Substitutions in a nanobody directed at a SnoaL-like domain-containing protein

The target is a SnoaL-like domain-containing protein, with this sequence: MSNNLDIIRSLYKAFAIGDIPAVLAVFSPDMHWTEAEGGPYGGVFIGPDAVLENVFMKLCGEWNGFAAVPREFVADGSTVVALGEYSGSYKATGKSFKAPFAHVWKFEDGKVVSFHQYTDTVVHQRPLQA

The starting nanobody, numbered sequentially along its chain, is: QVQLVESGGGLVQPRGSLRLSCAASGFVESIRLISWYRQAPGKEREMVSTIYIKEDDTNYSDSVKGRFTISRDNAKNTVYLHMNSLKPEDTAVYYCNAWLRRQSPWGQGTQVTVSS

Backbone model:
């Protein structure tokens, strides 16, 4: 439990296996979660309950095999950036996508206080179109 | 507040079946999801399965996919873990956990032992 990078590596492992309570447990109660404006779930969500309802439950409910797989991390002080690839199939259309992402995680006292998604929103949106 | 009580654990033969129950009481309308976890001696607690209450969507760890099924009985406020094709590696204390607004209560656990 030595640093913020280890926390974020564990978070992505938990997300990959659907251990959502473990992901939510590292969030500060007032953390700010930003989904990229042009994406399917664009907006800012405050706190773990809002993230669960507006992001994680929608991903589980609307996508088959949704994955966010990090390939590289950059950590400096209270900031961790994860670089990786999204993939999945949209249930309603059966269409698949892959898109690169950068996730910016900011910490305070070992808890996540903000998350910001940067991704190709056009590519992520494309499967939603019939 | 929400309280969870697990039941249904016991001793079972390999390739046998068992059904665990997680009975929820209290302010159950606030529950967003229920998960089953397990912890074997000397190992970290690991997620087994999750059910999202509003959508009835489910998720499973790779180690149990195809063998375990999570389900819900709305009338009884109870979540079940149907465990089939049991292996000695499934021996553990099984816990249920609920996520609700600002809280994540746990049950006390139920022991499952698969004989070798």
């Amino acid at each position: 439990m030595s640093n913020n990078l280890d926390i974020i590596r564990s978070l992505y492992k938990a997300f990959a296996i659907g251990d959502i309570p473990a992901v939510l447990a590292v969030f500060s109660p007032d953390m700010h979660w930003t989904e990229a404006e042009g994406g399917p779930y664009g907006g800012v969500f405050i706190g773990p309950d809002a993230v669960l309802e507006n992001v994680f439950m929608k991903l589980c409910g609307e996508w088959n095999g949704f994955a966010a797989v990090p390939r590289e991390f950059v950590a400096d002080g209270s900031t961790v950036v994860a670089l990786g690839e999204y993939s999945g199939s949209y249930k309603a259309t059966g269409k698949s996508f892959k898109a690169p992402f950068a996730h910016v995680w900011k910490f305070e006292d070992g808890k996540v206080v903000s998350f910001h998604q940067y991704t190709d929103t056009v590519v992520h949106q494309r499967p939603l179109q019939a | 507040q929400v309280q969870l009580v697990e039941s249904g654990g016991g001793l079972v033969q390999p390739r046998g079946s068992l059904r665990l129950s997680c009975a929820a009481s209290g302010f159950v309308e606030s529950i967003r999801l229920i998960s089953w976890y397990r912890q074997a001696p000397g190992k970290e607690r690991e997620m087994v399965s999750t059910i999202y209450i509003k959508e009835d969507d489910t998720n499973y760890s790779d180690s149990v996919k195809g063998r375990f099924t999570i389900s819900r009985d709305n009338a009884k406020n109870t979540v079940y873990l149907h465990m089939n094709s049991l292996k000695p590696e499934d021996t553990a204390v099984y816990y249920c956990n609920a996520w609700l607004r600002r809280q994540s209560p746990w049950g006390q656990g139920t022991q499952v032992t698969v004989s070798s």

All structures and outcomes here come from computational prediction, and no binding has been measured.

1. The first variant makes L100K in CDR3 of the starting design, which serves as the reference. L100 only grazes target D49. Predicted affinity is essentially unchanged, and the reference stays. K100 finds no lasting partner, while binder R102 comes against target P29 and P48 and binder R101 leaves D49. A positive charge near an aspartate is probably of little use unless the side chain actually reaches it.

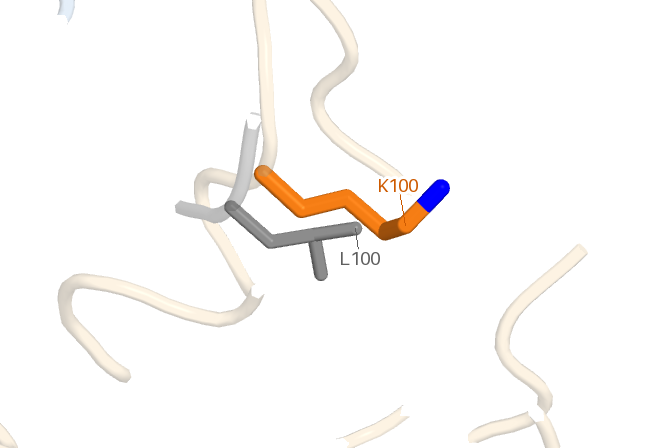
L100K is shown with the old side chain in gray and the new one in orange; target residues, blue in these close-ups, are too distant to appear here. Here and below, any dashes link polar atoms that lie close in one sampled model; some don't hold up in repeat predictions, and the text doesn't count them.

2. Y52F + W99R alters CDR2 and CDR3 together. Y52 rests against target M57 and C60, and W99 lies on target L24, P48 and L52 while hydrogen bonding to D49. Predicted affinity rises sharply, and this variant becomes the reference. F52 keeps the tyrosine's contacts and adds target I20. R99 retains L24 and forms a salt bridge with D49. Elsewhere, binder Y37 gains target P21, and binder E55 gains C60 and G61. Better nonpolar packing and the new charge pair are both plausible causes, and this variant cannot separate them.

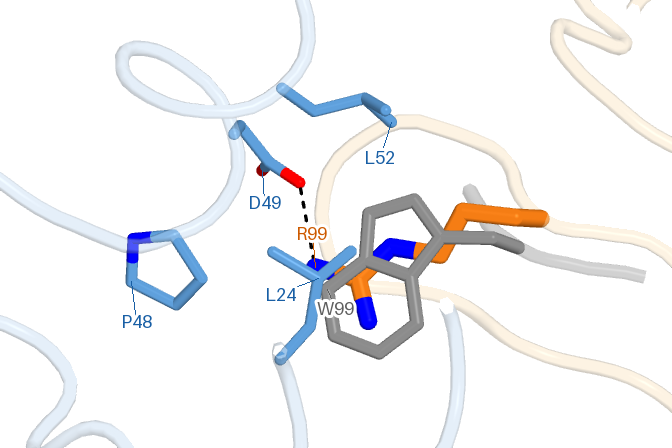
W99R is shown with target L24, P48, D49 and L52.

3. D57V replaces a CDR2 aspartate that lies against target C60. The variant ranks better and is carried forward as the reference. V57 touches the same cysteine, so the difference seems to lie in the chemistry of the contact. A carboxylate pressed against a largely nonpolar side chain gives up water without gaining a countercharge, whereas valine can sit there at no such cost.

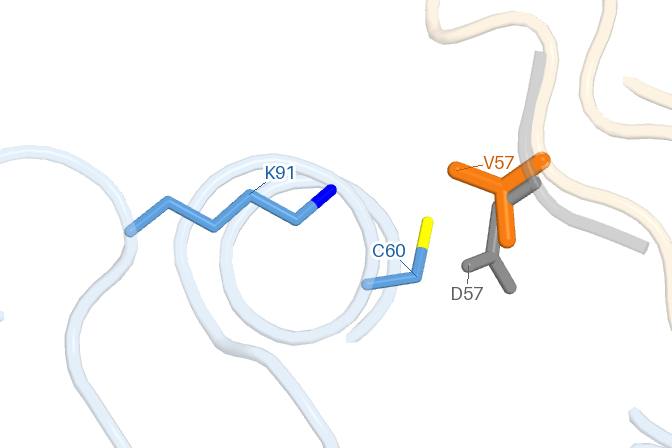
D57V is shown with target C60 and K91.

4. R99A shortens the CDR3 arginine that contacts target L24 and pairs with D49. Predicted affinity falls steeply, so the reference keeps R99. Alanine manages only a glancing contact with target L52. Both tryptophan and arginine can reach the nonpolar L24 while offering a polar group to D49, and the likely lesson is that this position needs a side chain long enough to do both.

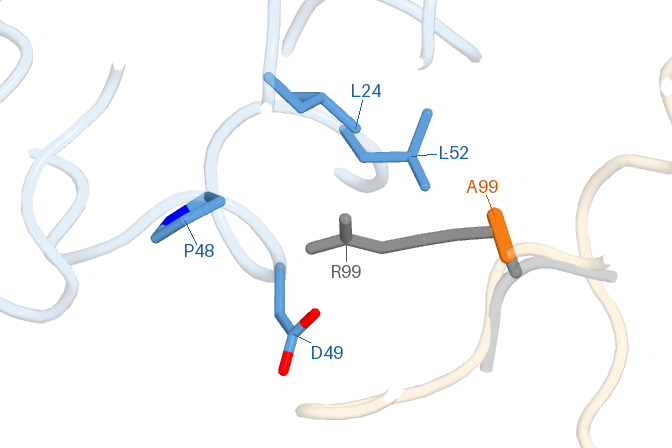
R99A is shown with target L24, P48, D49 and L52.

5. In F52L, leucine takes the place of the CDR2 ring that sits against target I20, M57 and C60. This variant ranks far worse and is set aside. Binder L52 still meets I20 and C60 but loses M57. Binder Y37 also loses its packing against target D19 and P21, and binder E55 loses C60. Hydrophobicity alone appears insufficient: a broad, flat ring may be needed to span the patch and keep neighboring residues seated.

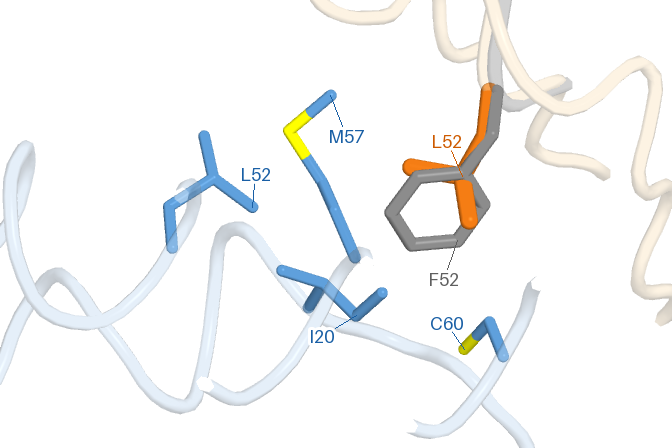
F52L is shown with target I20, L52, M57 and C60.

6. R101G removes a CDR3 side chain that, in the reference, leans on target D49 and forms a salt bridge with E53. The result is a large fall in predicted affinity, and R101 stays. G101 hardly reaches D49, the backbone hydrogen bond from binder R102 to D49 disappears, and binder E55 leaves target C60. Losing a positive charge beside these acidic residues probably matters, and the flexibility of glycine may also loosen the loop.

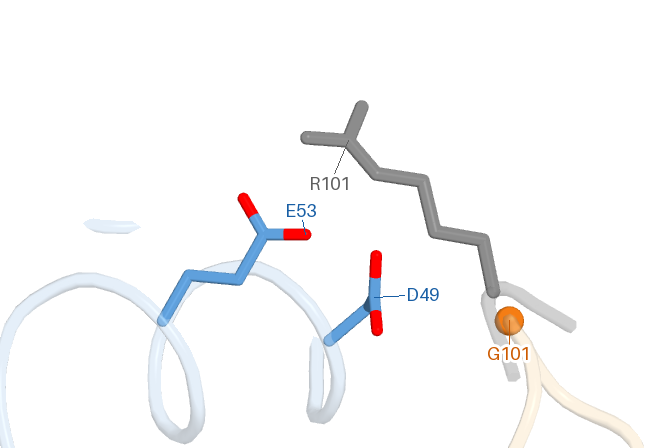
R101G is shown with target D49 and E53.

7. L33M changes a CDR1 leucine that nestles against target I20 and P21. The variant ranks far below the reference and is dropped. The model cannot place it reliably on the target, so no new contacts can be described. Methionine is similar in size to leucine but unbranched and more flexible, and the site may depend on leucine's compact shape. Even a conservative substitution can be costly.

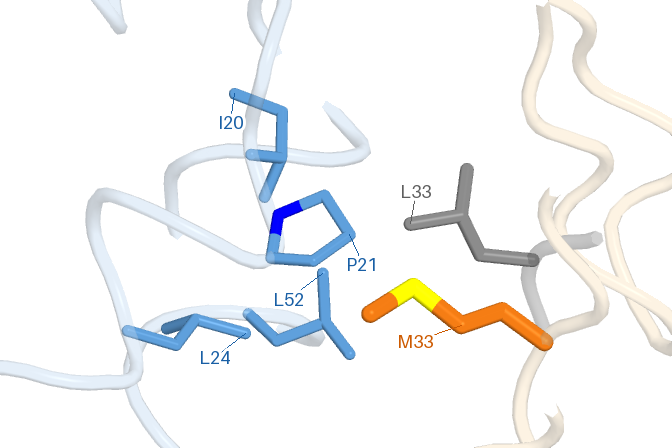
L33M is shown with target I20, P21, L24 and L52.

8. T58V exchanges a hydroxyl for a methyl group at a CDR2 position that has no persistent contact with the target. Predicted affinity rises, and the variant becomes the reference. V58 likewise stays clear of the target, so the contacts do not explain the gain. An indirect effect on the neighboring binder residues V57 and N59 is conceivable, but that is conjecture.

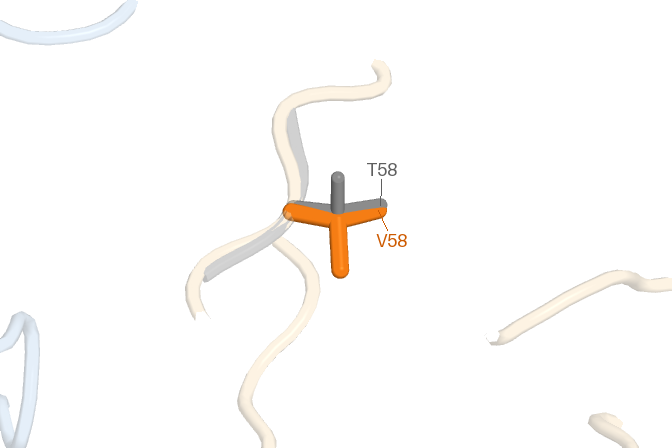
T58V is shown, with no target residue near enough to be drawn.

9. R102T substitutes the CDR3 residue whose backbone hydrogen bonds to target D49. It ranks much worse, leaving the reference as it is. T102 makes no stable contact, and the charge pairs rearrange: binder R99 loses its salt bridge with D49, while binder R32 and R101 each gain one. Threonine has the same backbone groups as arginine, so its branched side chain may act by changing the loop's conformation. New salt bridges need not compensate for a disturbed arrangement.

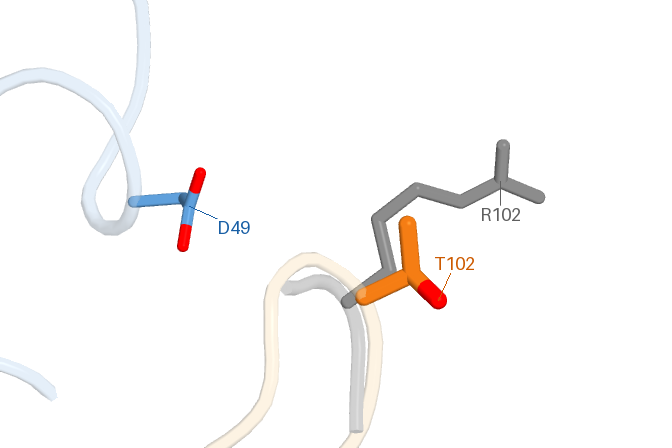
R102T is shown with target D49.

10. L100H + R101K changes adjacent CDR3 residues. L100 brushes target D49, while R101 lies against D49 and E53 and forms a salt bridge with the latter. Predicted affinity falls, and neither substitution is kept. H100 remains marginal, and K101 only skims the acidic residues, without the salt bridge. Lysine preserves the charge but lacks arginine's reach and broad hydrogen-bonding group. That is a plausible cause, although the histidine may contribute as well.

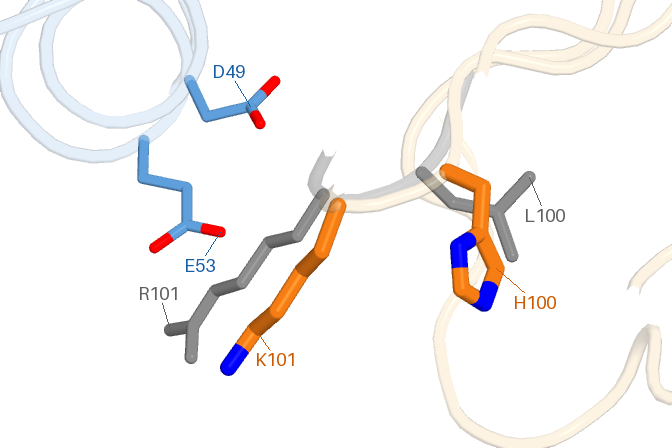
L100H + R101K is shown with target D49 and E53.

11. E55Y puts an aromatic ring in place of a CDR2 glutamate that runs along target M57, C60 and G61. The variant ranks far worse, and E55 is retained. Y55 keeps M57 and G61 but loses C60, while binder K54 moves against M57. These modest contact changes do not fully account for the loss. A rigid ring may follow this helix surface less well than a slender, flexible side chain.

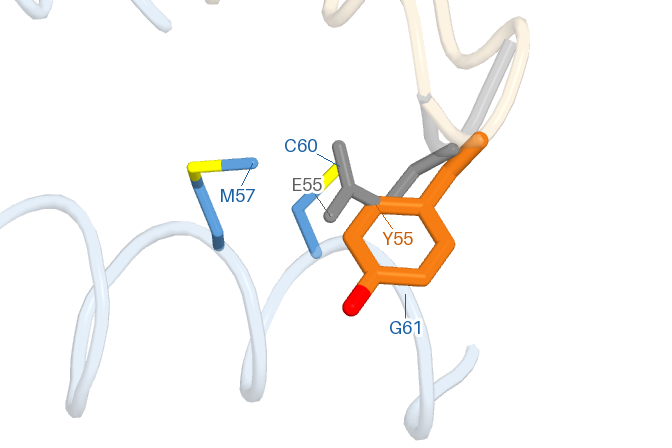
E55Y is shown with target M57, C60 and G61.

12. S35T + F52V combines a CDR1 and a CDR2 substitution. S35 is at the edge of contact with target P21, and F52 covers I20, M57 and C60. Predicted affinity falls a long way, and the reference stands. T35 is as peripheral as the serine, while V52 holds only M57. Binder L33 loses target L52, binder Y37 loses P21, and binder E55 loses M57. The missing ring is the more obvious suspect, but the pair alone cannot establish that.

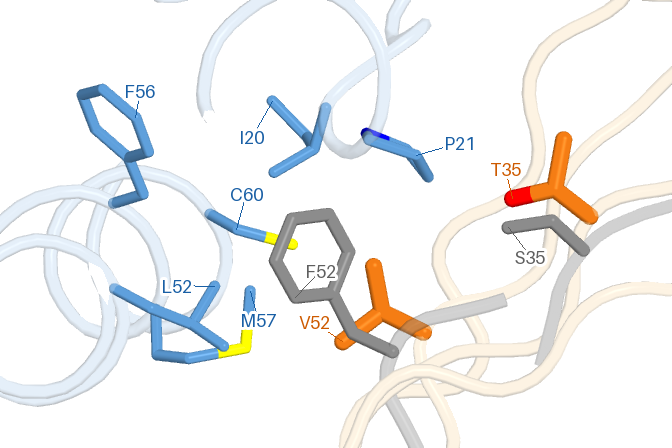
S35T + F52V is shown with target I20, P21, L52, F56, M57 and C60.

13. F52V now appears alone, again replacing the ring that contacts target I20, M57 and C60. It too ranks far worse and is not adopted. No dependable binding arrangement emerges from the prediction. Valine at this position is therefore enough to cause a large loss without S35T. As with leucine, a smaller aliphatic side chain probably leaves too much of the patch uncovered.

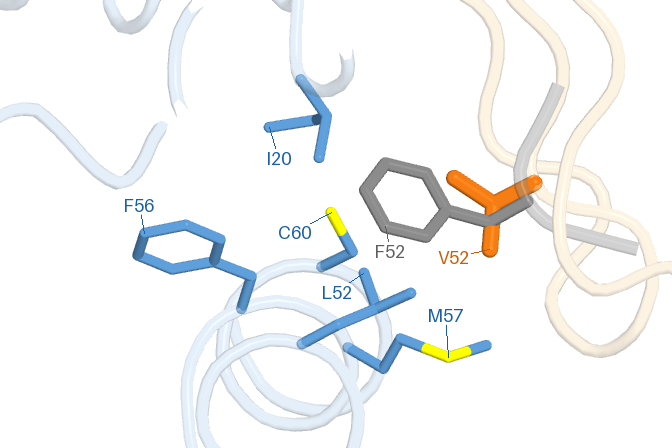
F52V is shown with target I20, L52, F56, M57 and C60.

14. T50R + F52G makes two substitutions in CDR2. T50 lightly touches target G18 and P21, beside the I20, M57 and C60 surface occupied by F52. Predicted affinity drops heavily, so the reference is unchanged. The variant's position on the target is too uncertain to give contacts. Glycine removes the ring entirely, and arginine brings bulk and charge to a mostly nonpolar area; either could be responsible.

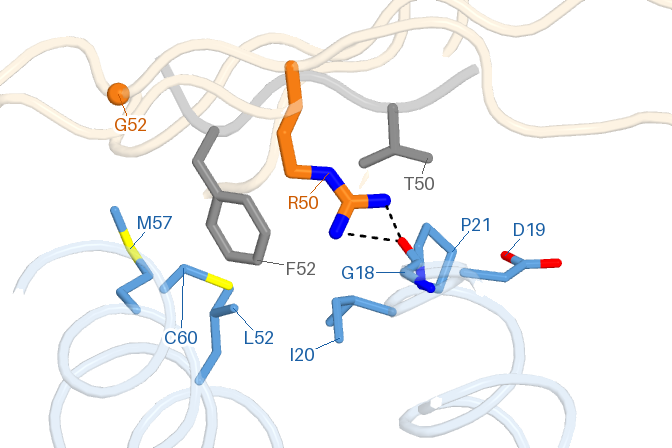
T50R + F52G is shown with target G18, D19, I20, P21, L52, M57 and C60.

15. T50W enlarges the same CDR2 threonine, which has only faint contact with target G18 and P21. The variant ranks much worse and is discarded. W50 hydrogen bonds to the G18 backbone and presses against I20, P21 and M57, but the nanobody shifts on the target. Binder F52, V57 and N59 pick up contacts, while binder R32 loses target L52 and M57 and binder L33 loses I20. The indole apparently makes room for itself at the expense of CDR1.

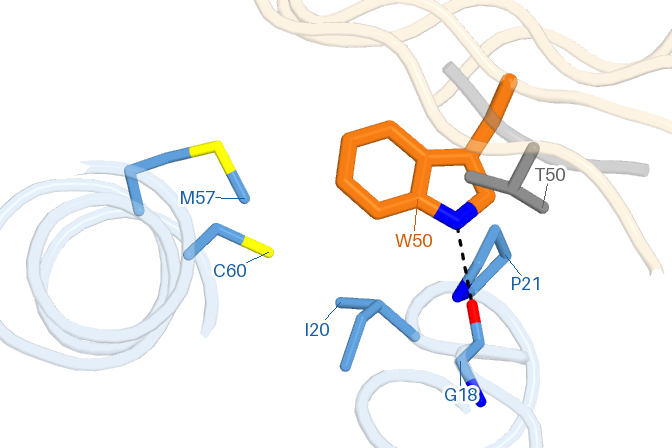
T50W is shown with target G18, I20, P21, M57 and C60.

16. F52Y restores the starting tyrosine at the CDR2 position facing target I20, M57 and C60. Predicted affinity stays about level, and the reference keeps F52. Y52 makes the same contacts, which suggests that the ring matters and the hydroxyl makes little difference. This also points to W99R as the main source of the gain in variant 2, although the surrounding sequence has changed since then.

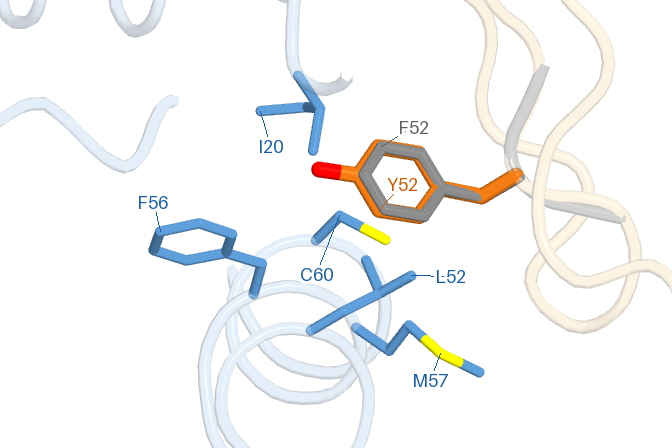
F52Y is shown with target I20, L52, F56, M57 and C60.

17. L33R + T50R introduces arginine into both CDR1 and CDR2. In the reference, L33 is set against target I20, P21 and L52, and T50 just reaches G18 and P21. This variant ranks far worse and is not carried forward. The model settles on no trustworthy complex. Burying long, charged side chains against this nonpolar surface is probably costly, though their separate effects are unknown.

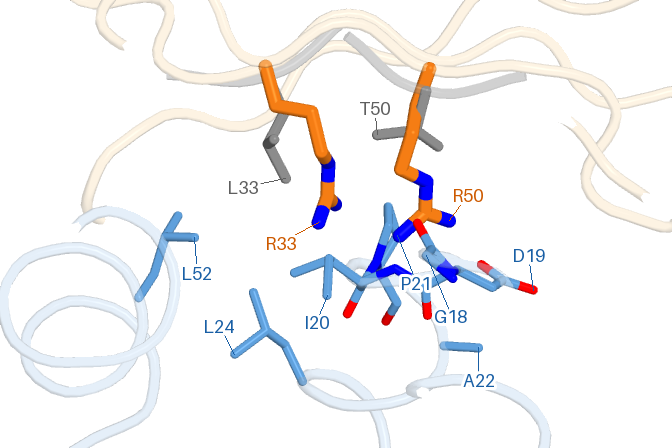
L33R + T50R is laid onto the reference pose, with target G18, D19, I20, P21, A22, L24 and L52.

The best design overall is variant 8, which carries Y52F + D57V + T58V + W99R. It ranks far better than the start, and its interface is predicted with confidence. Its sequence is: QVQLVESGGGLVQPRGSLRLSCAASGFVESIRLISWYRQAPGKEREMVSTIFIKEDVVNYSDSVKGRFTISRDNAKNTVYLHMNSLKPEDTAVYYCNARLRRQSPWGQGTQVTVSS

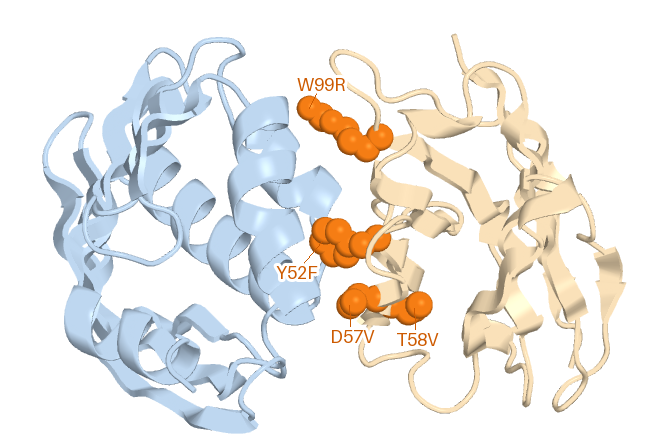
The final complex is shown with the target in pale blue, the binder in pale orange and the side chains that differ from the start as orange spheres.

For this target, the predictions favor nonpolar packing in one region and charge pairing beside it. The nonpolar surface formed by target I20, P21, L52, M57 and C60 is best met by leucine at binder position 33, phenylalanine or tyrosine at 52, and valine in place of aspartate at 57. Glutamate is preferred to tyrosine at 55, and valine at 58 helps without touching the target. Framework residues Y37 and M47, together with N59 in CDR2, cover the target's G18 and D19 loop, though none of them was varied.

At the acidic target residues D49 and E53, the predictions favor arginine. Binder R99 pairs with D49, R101 and the untested R32 pair with E53, and R102 contributes a backbone hydrogen bond to D49. Position 100 is peripheral and tolerates lysine. The changes to avoid, on this computed evidence, are removing the ring at 52, replacing the leucine at 33, crowding position 50 with a large side chain, and shortening the CDR3 arginines.